Interviewer: This site on the acyl carrier protein of Burkholderia poses a mixed chemical problem: exposed phenylalanines and a methionine lie among acidic side chains. How does a nanobody cover that greasy surface while accommodating the charges around it?

The target is: MTDTRAGEGMELAAILARVRDALVEFNDDADLAELGNEDSLSDTLESFTHFAFLMSLEEKFNLTIPDHEFTFSKMGTLAAIARVLSRYAKSGPDA

The starting binder is: QVQLVESGGGSVQAGGSLRLSCAASGNTSILKVMGWFRQAPGKEREGVAALSTRSPYTYYADSVKGRFTVSLDNAKNTVYLQMNSLKPEDTALYYCAAATFPPRSSGDRGKLIFYWGQGTQVTVSA

Co-folded model of the target and the binder:
């Protein structure tokens, strides 16, 4: 049964949905739910808010993002954030 | 109930330096992020620099990287902005800001809550 544990714990789509919900909640702004997955957060958020949001995701997902990935260029869209989180989140049945 | 009080603003010639201070008082243990915003006349407020109170993460606007340094004295609950190589375009009202957000484990919202200082003027002459 090599793939009964193949659910990677948290799928990229599920991570993306959680990040989107967190963005809406963090800013108390329901209109952010309509932001495209590849739309630039820098065009939507003040830089301080963007920085604080990324920090809040570490707490929400209980993970540590390496310093070299913790930048607006690498975490500048909802999709990019989800990809970074998926690399560092603990997942799978072994966790 | 957090209060932020800025100091250190003033006038300086281009190429000069200033150091801003922001003392936090009240329930400061909840603060997760501290930093600086600025607003020039006729422009929107923009983030300048910020740091995490708990991690080595820092942020700098591209326009100030290499010239400005944000730092924290935890014992005094005071955040500093060292501004070197100042340019006329750095002229603005500088605000101290601090923020908190609920821990993930609470099941609560991750809503960002800001606290703001009154602002201190920095004027850089050619």
């Amino acid at each position: 049964m090599t793939d009964t544990r193949a659910g990677e714990g948290m799928e990229l789509a599920a991570i993306l949905a959680r990040v989107r919900d967190a963005l809406v909640e963090f800013n108390d702004d329901a209109d952010l739910a309509e932001l495209g997955n590849e739309d630039s957060l820098s065009d939507t958020l003040e830089s301080f808010t963007h920085f604080a949001f990324l920090m809040s995701l570490e707490e929400k997902f209980n993970l540590t993002i390496p310093d070299h990935e913790f930048t607006f260029s690498k975490m500048g869209t909802l999709a990019a954030i989800a990809r970074v989180l998926s690399r560092y989140a603990k997942s799978g049945p072994d966790a | 109930q957090v209060q932020l009080v800025e100091s250190g603003g003033g006038s300086v010639q281009a190429g000069g330096s200033l150091r801003l201070s922001c003392a936090a008082s009240g329930n400061t243990s909840i603060l997760k992020v501290m930093g600086w915003f600025r607003q020039a006349p006729g422009k929107e407020r923009e983030g300048v620099a910020a740091l995490s109170t708990r991690s080595p993460y820092t942020y700098y606007a591209d326009s100030v990287k290499g010239r400005f340094t944000v730092s924290l004295d935890n014992a005094k609950n005071t955040v500093y902005l060292q501004m070197n190589s100042l340019k006329p375009e750095d002229t603005a009202l500088y605000y101290c800001a601090a923020a908190t957000f609920p821990p993930r484990s609470s099941g609560d919202r991750g809503k960002l809550i800001f606290y703001w200082g009154q602002g201190t003027q920095v004027t850089v002459s050619a």

Designer: At the start, binder Val33, Phe37, Ala50, Tyr59 and Phe114 gather around target Phe48 and Phe51, while binder Phe101 and Leu112 cover target Phe26. Numbering is sequential along each chain, not by an antibody scheme. The structures and binding changes here are all computed predictions, not observations.

Interviewer: If you tried Tyr57 to Lys in the binder's CDR2, what would you anticipate?

Designer: A predicted improvement. The tyrosine hydrogen-bonds to target Glu58, whereas the lysine forms salt bridges with Glu58 and Asp67. It still lies against target Phe51 and Phe70 and bonds to the Ile65 backbone, and binder Arg54 gains a bridge to target Glu59. A hydrocarbon stem with a positive tip seems suited to this border between aromatic and acidic surface. This design becomes the running best.

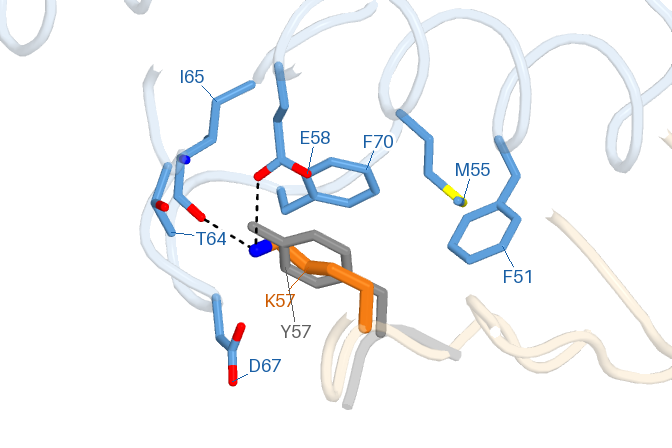
Tyr57 to Lys near target Phe51, Glu58, Asp67 and Phe70, with the old side chain gray, the new one orange and target residues blue. Throughout, dashed lines are the polar contacts of just the one model drawn; the description keeps to bonds found in a majority of the models.

Interviewer: Would Val33 to Tyr with Leu112 to Val be preferred over the running best?

Designer: No, it is predicted to bind far worse. In CDR1, Val33 nestles among target Phe48, Phe51, Ala52 and Met55; in CDR3, Leu112 meets target Phe26 and Thr49. The variant has no reliable placement. Tyrosine may be too large for the valine's space, though either edit could be responsible.

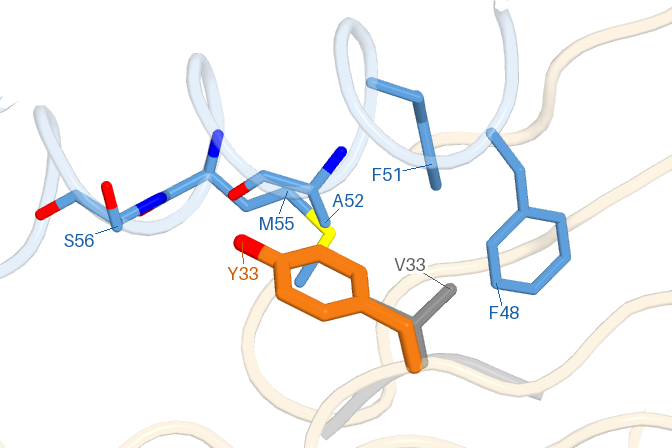
Val33 to Tyr laid onto the earlier pose, among target Phe48, Phe51, Ala52 and Met55.

Interviewer: How would you tag Tyr59 to Lys with Leu112 to Met: better, worse or tie?

Designer: Worse, by prediction. Lys59 keeps target Phe51 and reaches Phe70, but gives up the tyrosine's hydrogen bond to Ser47 and contact with Phe72. Met112 still touches target Phe26, without the backbone hydrogen bond, and binder Phe101 loses that ring. The new contacts apparently fail to repay those losses.

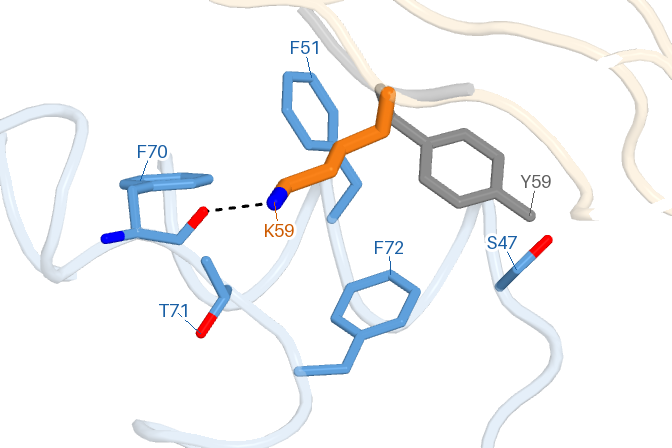
Tyr59 to Lys beside target Ser47, Phe51, Phe70 and Phe72.

Interviewer: Which way does binding move with Ala99 to Phe and Phe101 to Tyr in CDR3?

Designer: Downward, in the prediction. Phe99 reaches target Ala52, while binder Val33 loses both Ala52 and Phe48. Tyr101 bonds to the backbone of target Ser56 but leaves Met55 and Glu59. The added bulk may disturb packing that already fits.

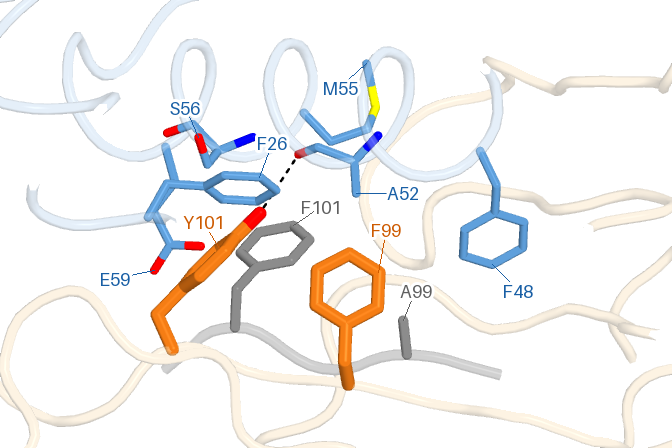
Phe101 to Tyr and Ala99 to Phe near target Phe26, Ala52, Met55 and Ser56.

Interviewer: How do Ser105 to Pro and Gly110 to Leu alter recognition?

Designer: Predicted recognition improves, and both edits carry forward. Gly110 only grazes target Glu25 and Phe26, whereas leucine rests against Ser56; binder Arg109 also gains contact with target Glu25. Binder position 105 has no lasting contact before or after. Proline might restrain CDR3 while leucine adds packing, but their contributions cannot be separated.

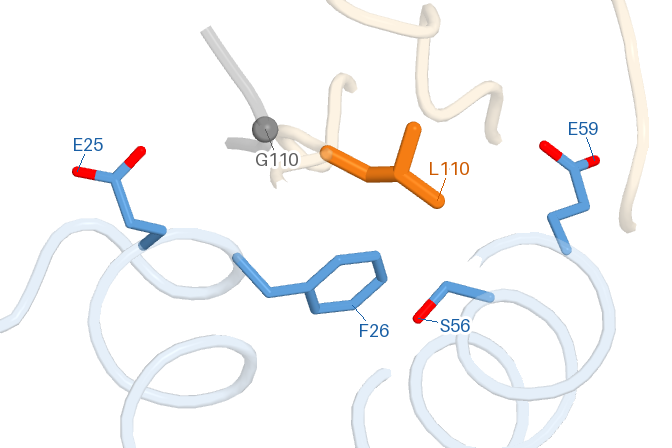
Gly110 to Leu near target Glu25, Phe26, Ser56 and Glu59.

Interviewer: What do Asp108 to Trp and Leu112 to Phe do to affinity?

Designer: Predicted affinity decreases. Trp108 lies against target Arg18 and Lys60 but loses the backbone hydrogen bond to Lys60. Phe112 touches target Phe26, Ala52 and Ser56 without leucine's backbone bond to Phe26, and binder Lys111 loses its bridge to target Asp28. Extra aromatic surface seems a poor exchange for these polar contacts.

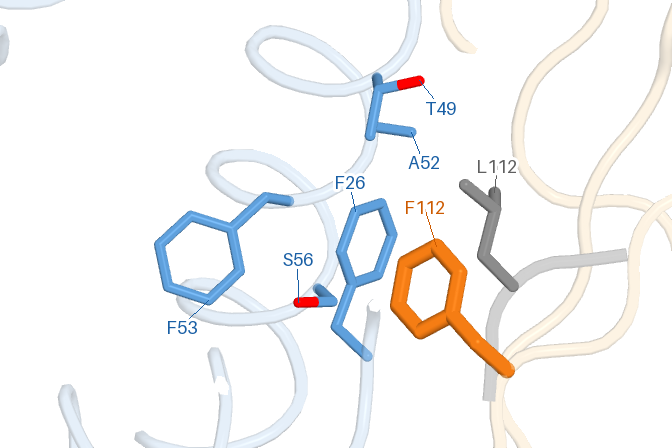
Leu112 to Phe among target Phe26, Thr49, Ala52 and Ser56.

Interviewer: What would you anticipate from Ala99 to Pro with Arg109 to Gly?

Designer: A decline in modelled binding. Pro99, like alanine, only brushes target Phe48, and Gly109 gives up arginine's contact with target Glu25. Binder Tyr59 loses its hydrogen bond to target Ser47, and binder Lys111 its bridge to target Asp28. Both edits change backbone freedom, so the loop may settle less favorably.

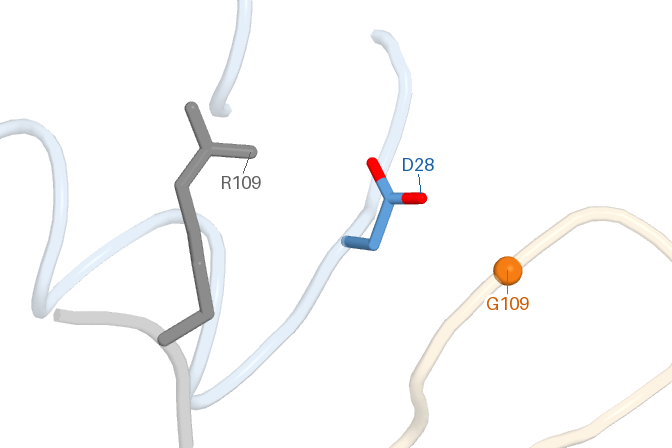
Arg109 to Gly near target Asp28, with the old binder laid onto the new pose.

Interviewer: Would Ala50 to Pro with Thr58 to Phe beat the running best?

Designer: No, the running best is expected to bind better. Local contacts do not explain it: binder position 50 still meets target Phe48 and Phe51, and position 58 still skims Phe51. Hydrogen bonds to target Ser47 and Phe26 disappear elsewhere, suggesting an indirect effect.

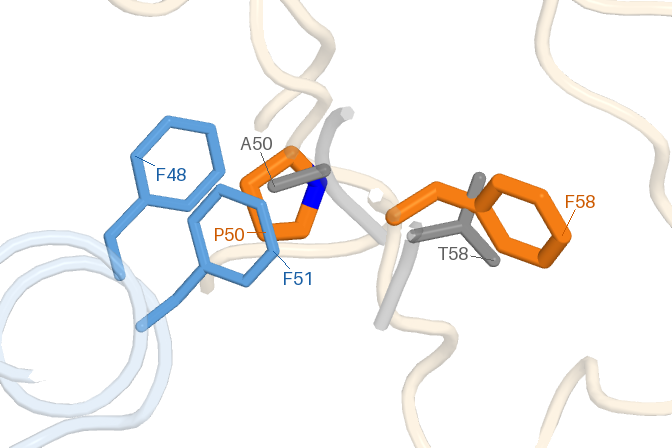
Ala50 to Pro and Thr58 to Phe beside target Phe48 and Phe51.

Interviewer: Better, worse or tie for Lys57 to Phe with Ala97 to Val?

Designer: Far worse in the prediction, with no dependable pose. Phenylalanine cannot reproduce lysine's bridges to target Glu58 and Asp67, which is a plausible cost. Binder Ala97 already touches target Phe48, so valine might also crowd that ring.

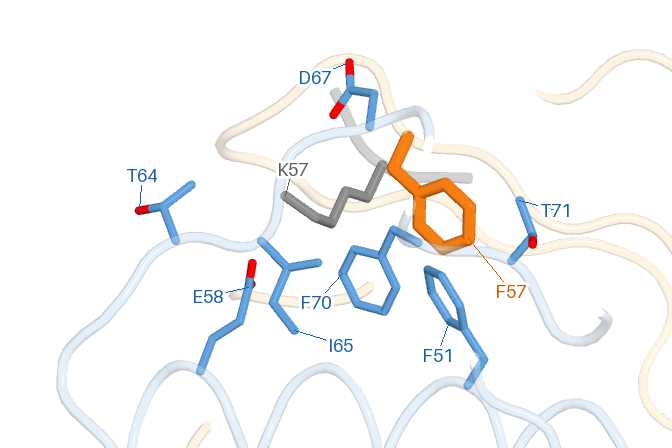
Lys57 to Phe near target Phe51, Glu58, Asp67 and Phe70.

Interviewer: Where does binding go with Lys111 to Arg and Leu112 to Lys?

Designer: Upward, as modelled, so both edits stay. The pose shifts, and neither new residue holds a steady contact, surrendering the bridge to target Asp28 and the backbone bond to Phe26. Instead, binder Ile113 and Phe114 cover target Phe26, and binder Lys57 reaches target Met55. The gain may come from this rearrangement.

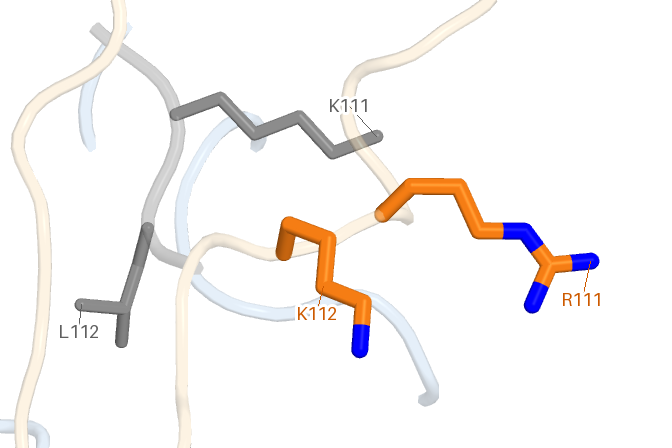
Leu112 to Lys and Lys111 to Arg, with the old binder laid onto the new pose and no target residue near enough to draw.

Interviewer: How does recognition change with Lys57 to Pro and Phe101 to Tyr?

Designer: Predicted recognition worsens sharply, and no trustworthy pose emerges. Proline lacks lysine's reach and charge toward target Glu58 and Asp67. Tyrosine adds a hydroxyl where binder Phe101 lies against target Phe26 and Met55. Either change could hurt.

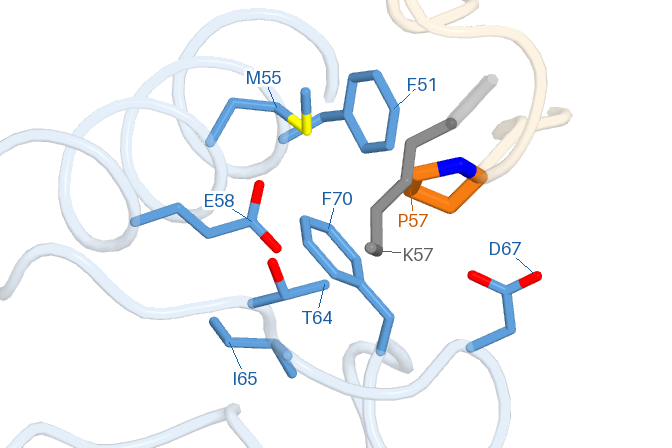
Lys57 to Pro near target Met55, Glu58, Ile65 and Asp67.

Interviewer: How do you evaluate affinity with Ala50 to Phe and Ser52 to Trp?

Designer: Computed affinity falls greatly. Phe50 adds target Ser47 to its contacts with Phe48 and Phe51, and Trp52 presses on target Met55, which serine scarcely reaches. However, binder Lys57 loses target Phe51, and binder Tyr59 its hydrogen bond to target Ser47. The large rings may wedge their neighbors out of position.

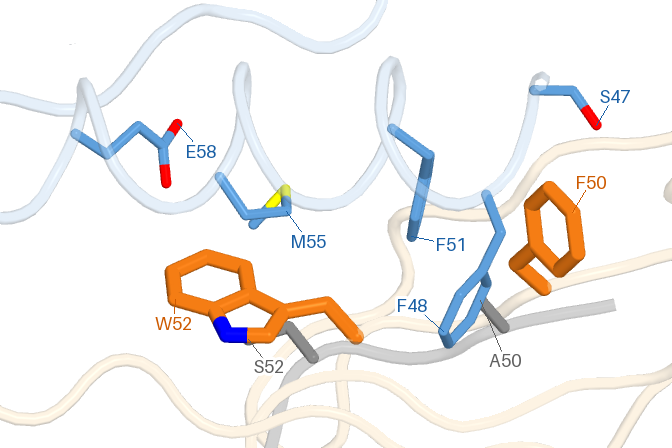
Ala50 to Phe and Ser52 to Trp facing target Ser47, Phe48, Phe51 and Met55.

Interviewer: If you tried Lys32 to Arg with Ala99 to Val, what would you expect?

Designer: Better predicted binding, making this the running best. Arg32 keeps the salt bridge to target Glu59 and also packs against it. Val99 trades alanine's contact with target Phe48 for Phe26 and Ala52, although binder Phe114 lets go of Phe26. A small branched side chain may fit well here, but neither edit earns the credit alone.

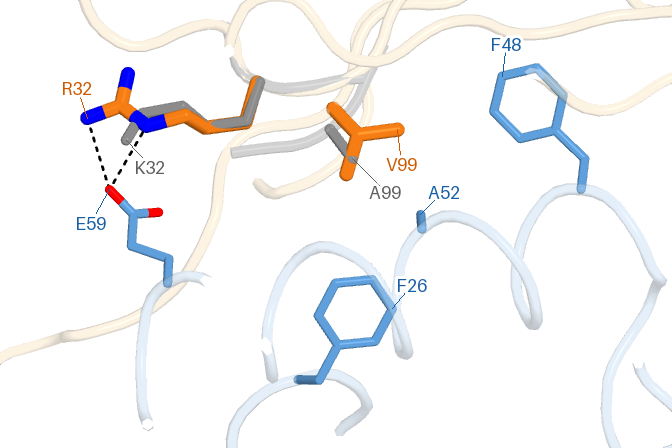
Ala99 to Val and Lys32 to Arg near target Phe26, Phe48, Ala52 and Glu59.

Interviewer: Would you prefer Lys57 to Gly with Pro102 to Gly over the running best?

Designer: No, predicted binding is much poorer, and the pose is uncertain. Gly57 removes the side chain that spans target Phe51, Met55, Ile65 and Phe70 and pairs with Glu58. Binder Pro102 hardly touches target Glu25, but replacing it could loosen CDR3.

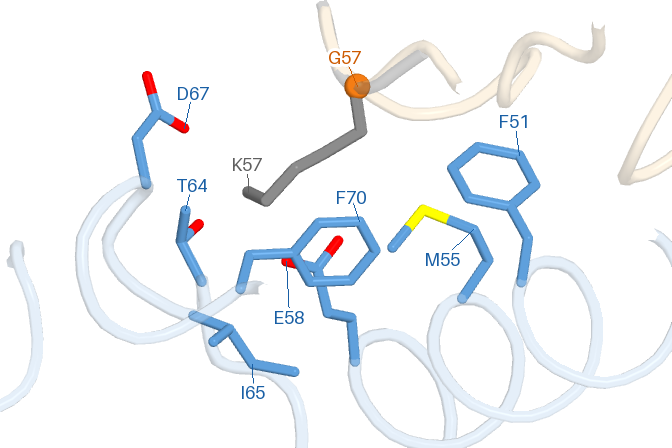
Lys57 to Gly laid onto the earlier pose, near target Phe51, Glu58, Ile65 and Phe70.

Interviewer: Which tag fits Ile113 to Asn with Phe114 to Tyr: better, worse or tie?

Designer: A predicted tie, so neither edit is kept. Asn113 replaces packing against target Phe26 with a hydrogen bond to its backbone. Tyr114 retains target Phe48 and bonds to Thr49. The new bonds may merely offset the lost packing and the cost of taking polar groups out of water.

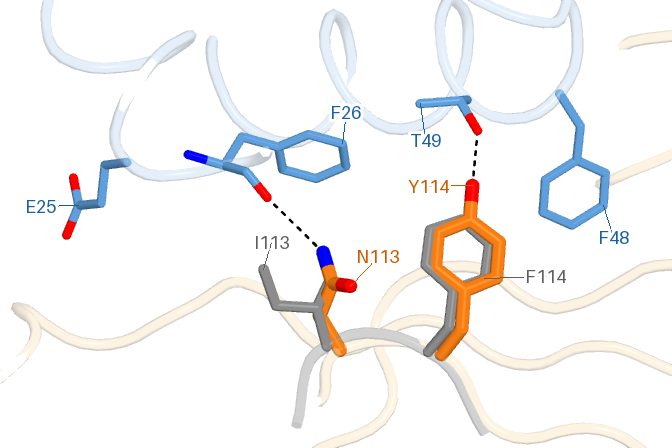
Phe114 to Tyr and Ile113 to Asn beside target Phe26, Phe48 and Thr49.

Interviewer: In which direction do Val33 to Trp and Phe101 to Ser move binding?

Designer: Steeply downward, by prediction, leaving no credible pose. Tryptophan probably overfills the valine's space between target Phe48, Phe51, Ala52 and Met55. Serine, meanwhile, removes the ring covering target Phe26, Met55 and Ser56. The design may combine a clash with a cavity.

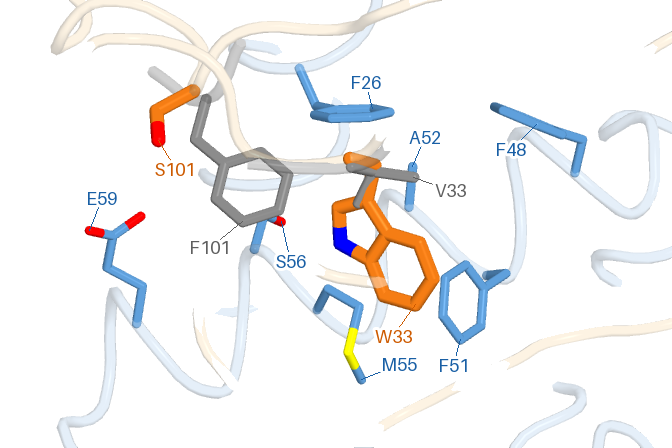
Val33 to Trp and Phe101 to Ser laid onto the earlier pose, near target Phe26, Phe48, Phe51 and Met55.

Interviewer: What happens to recognition with Val33 to Lys and Tyr59 to Met?

Designer: It is predicted to become far worse, with no reliable arrangement of the complex. Lys33 would put a charge into the valine's hydrophobic surroundings, and Met59 removes the ring lying against target Ser47, Phe48, Phe51 and Phe72. Both are plausible costs.

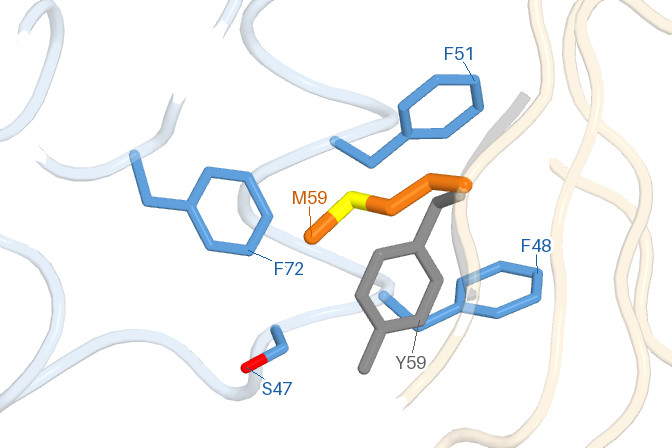
Tyr59 to Met laid onto the earlier pose, beside target Ser47, Phe48, Phe51 and Phe72.

Interviewer: What is the effect on affinity of Lys57 to Tyr with Ala97 to Tyr?

Designer: A large predicted decrease. Tyr57 packs broadly but replaces the salt bridge to target Glu58 with a hydrogen bond. Tyr97 leans on target Phe48, while binder Gly47 loses its backbone bond to target Glu46, and binder Val99 and Ile113 leave target Phe26. Tyrosine at 57 is already the less favored option in the starting design, and bulk at 97 may add a penalty.

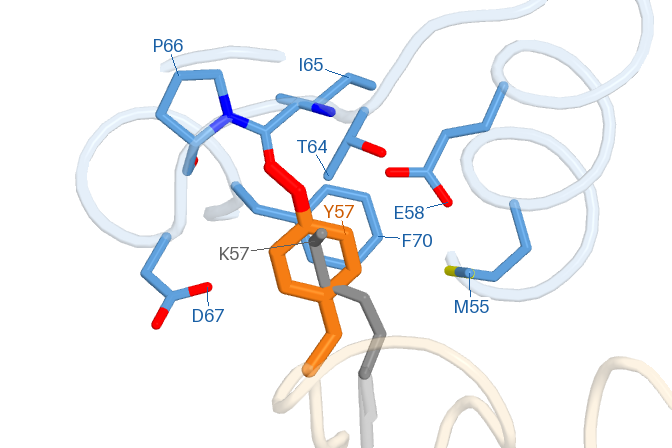
Lys57 to Tyr near target Met55, Glu58, Ile65, Asp67 and Phe70.

Interviewer: What would you anticipate from Arg104 to Gly with Arg109 to Gly?

Designer: A predicted improvement, and both edits are kept. Arg104's packing against target Glu25 goes, and neither glycine makes much contact. Binder Pro105 now rests on that glutamate and binder Ser106 hydrogen-bonds to it, though binder Val99 loses target Phe26 and Ala52. The glycines may let the loop approach differently. Gly109 also appears in the poorer design with Pro99, so it is no guarantee by itself.

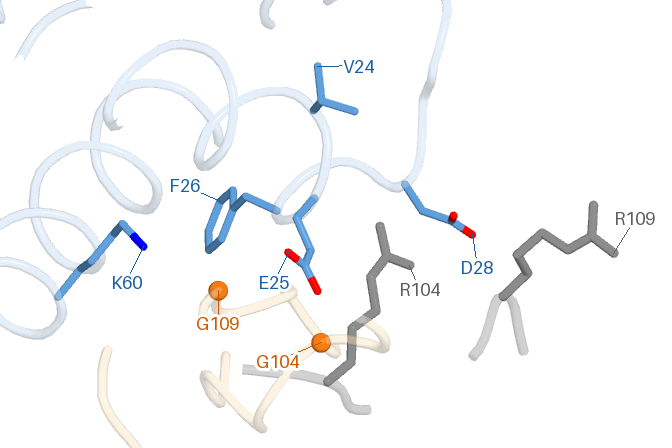
Arg104 to Gly and Arg109 to Gly near target Glu25, Asp28 and Lys60.

Interviewer: Which design is best overall?

Designer: That one, which is predicted to bind far better than the start and has a confidently modelled interface. It carries Lys32 to Arg, Tyr57 to Lys, Ala99 to Val, Arg104 to Gly, Ser105 to Pro, Arg109 to Gly, Gly110 to Leu, Lys111 to Arg and Leu112 to Lys.

Its sequence is: QVQLVESGGGSVQAGGSLRLSCAASGNTSILRVMGWFRQAPGKEREGVAALSTRSPKTYYADSVKGRFTVSLDNAKNTVYLQMNSLKPEDTALYYCAAVTFPPGPSGDGLRKIFYWGQGTQVTVSA

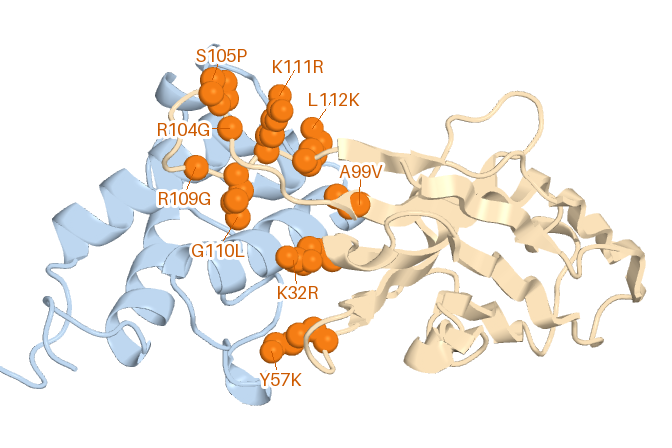
The final complex, with the target pale blue, the binder pale orange and side chains that differ from the start as orange spheres.

Interviewer: What does this target want from a binder?

Designer: The predictions favor a closely fitted hydrophobic center. Small binder residues, Val33 and Ala50, accommodate target Phe48 and Phe51, with binder Phe37, Tyr59 and Phe114 around them. Binder Phe101 covers target Phe26 and Met55. At the acidic edge, long positive side chains are favored: binder Lys57 pairs with target Glu58, and binder Arg32 with target Glu59. Only Lys57 has its benefit isolated by a single edit.

In CDR3, the predictions seem to reward loop shape. Binder Pro105 and Ser106 meet target Glu25, and binder Asp108 pairs with target Lys60. In the final pose, binder Leu110 and Lys112 both make backbone hydrogen bonds with target Phe26.

They disfavor designs with bulk or charge at binder position 33, large rings at 50, 52, 97 or 99, or replacements for Lys57, Tyr59 or Phe101. Those warnings rest mostly on paired edits, but together they favor keeping the center snug and seeking gains at the charged edge and in the loop.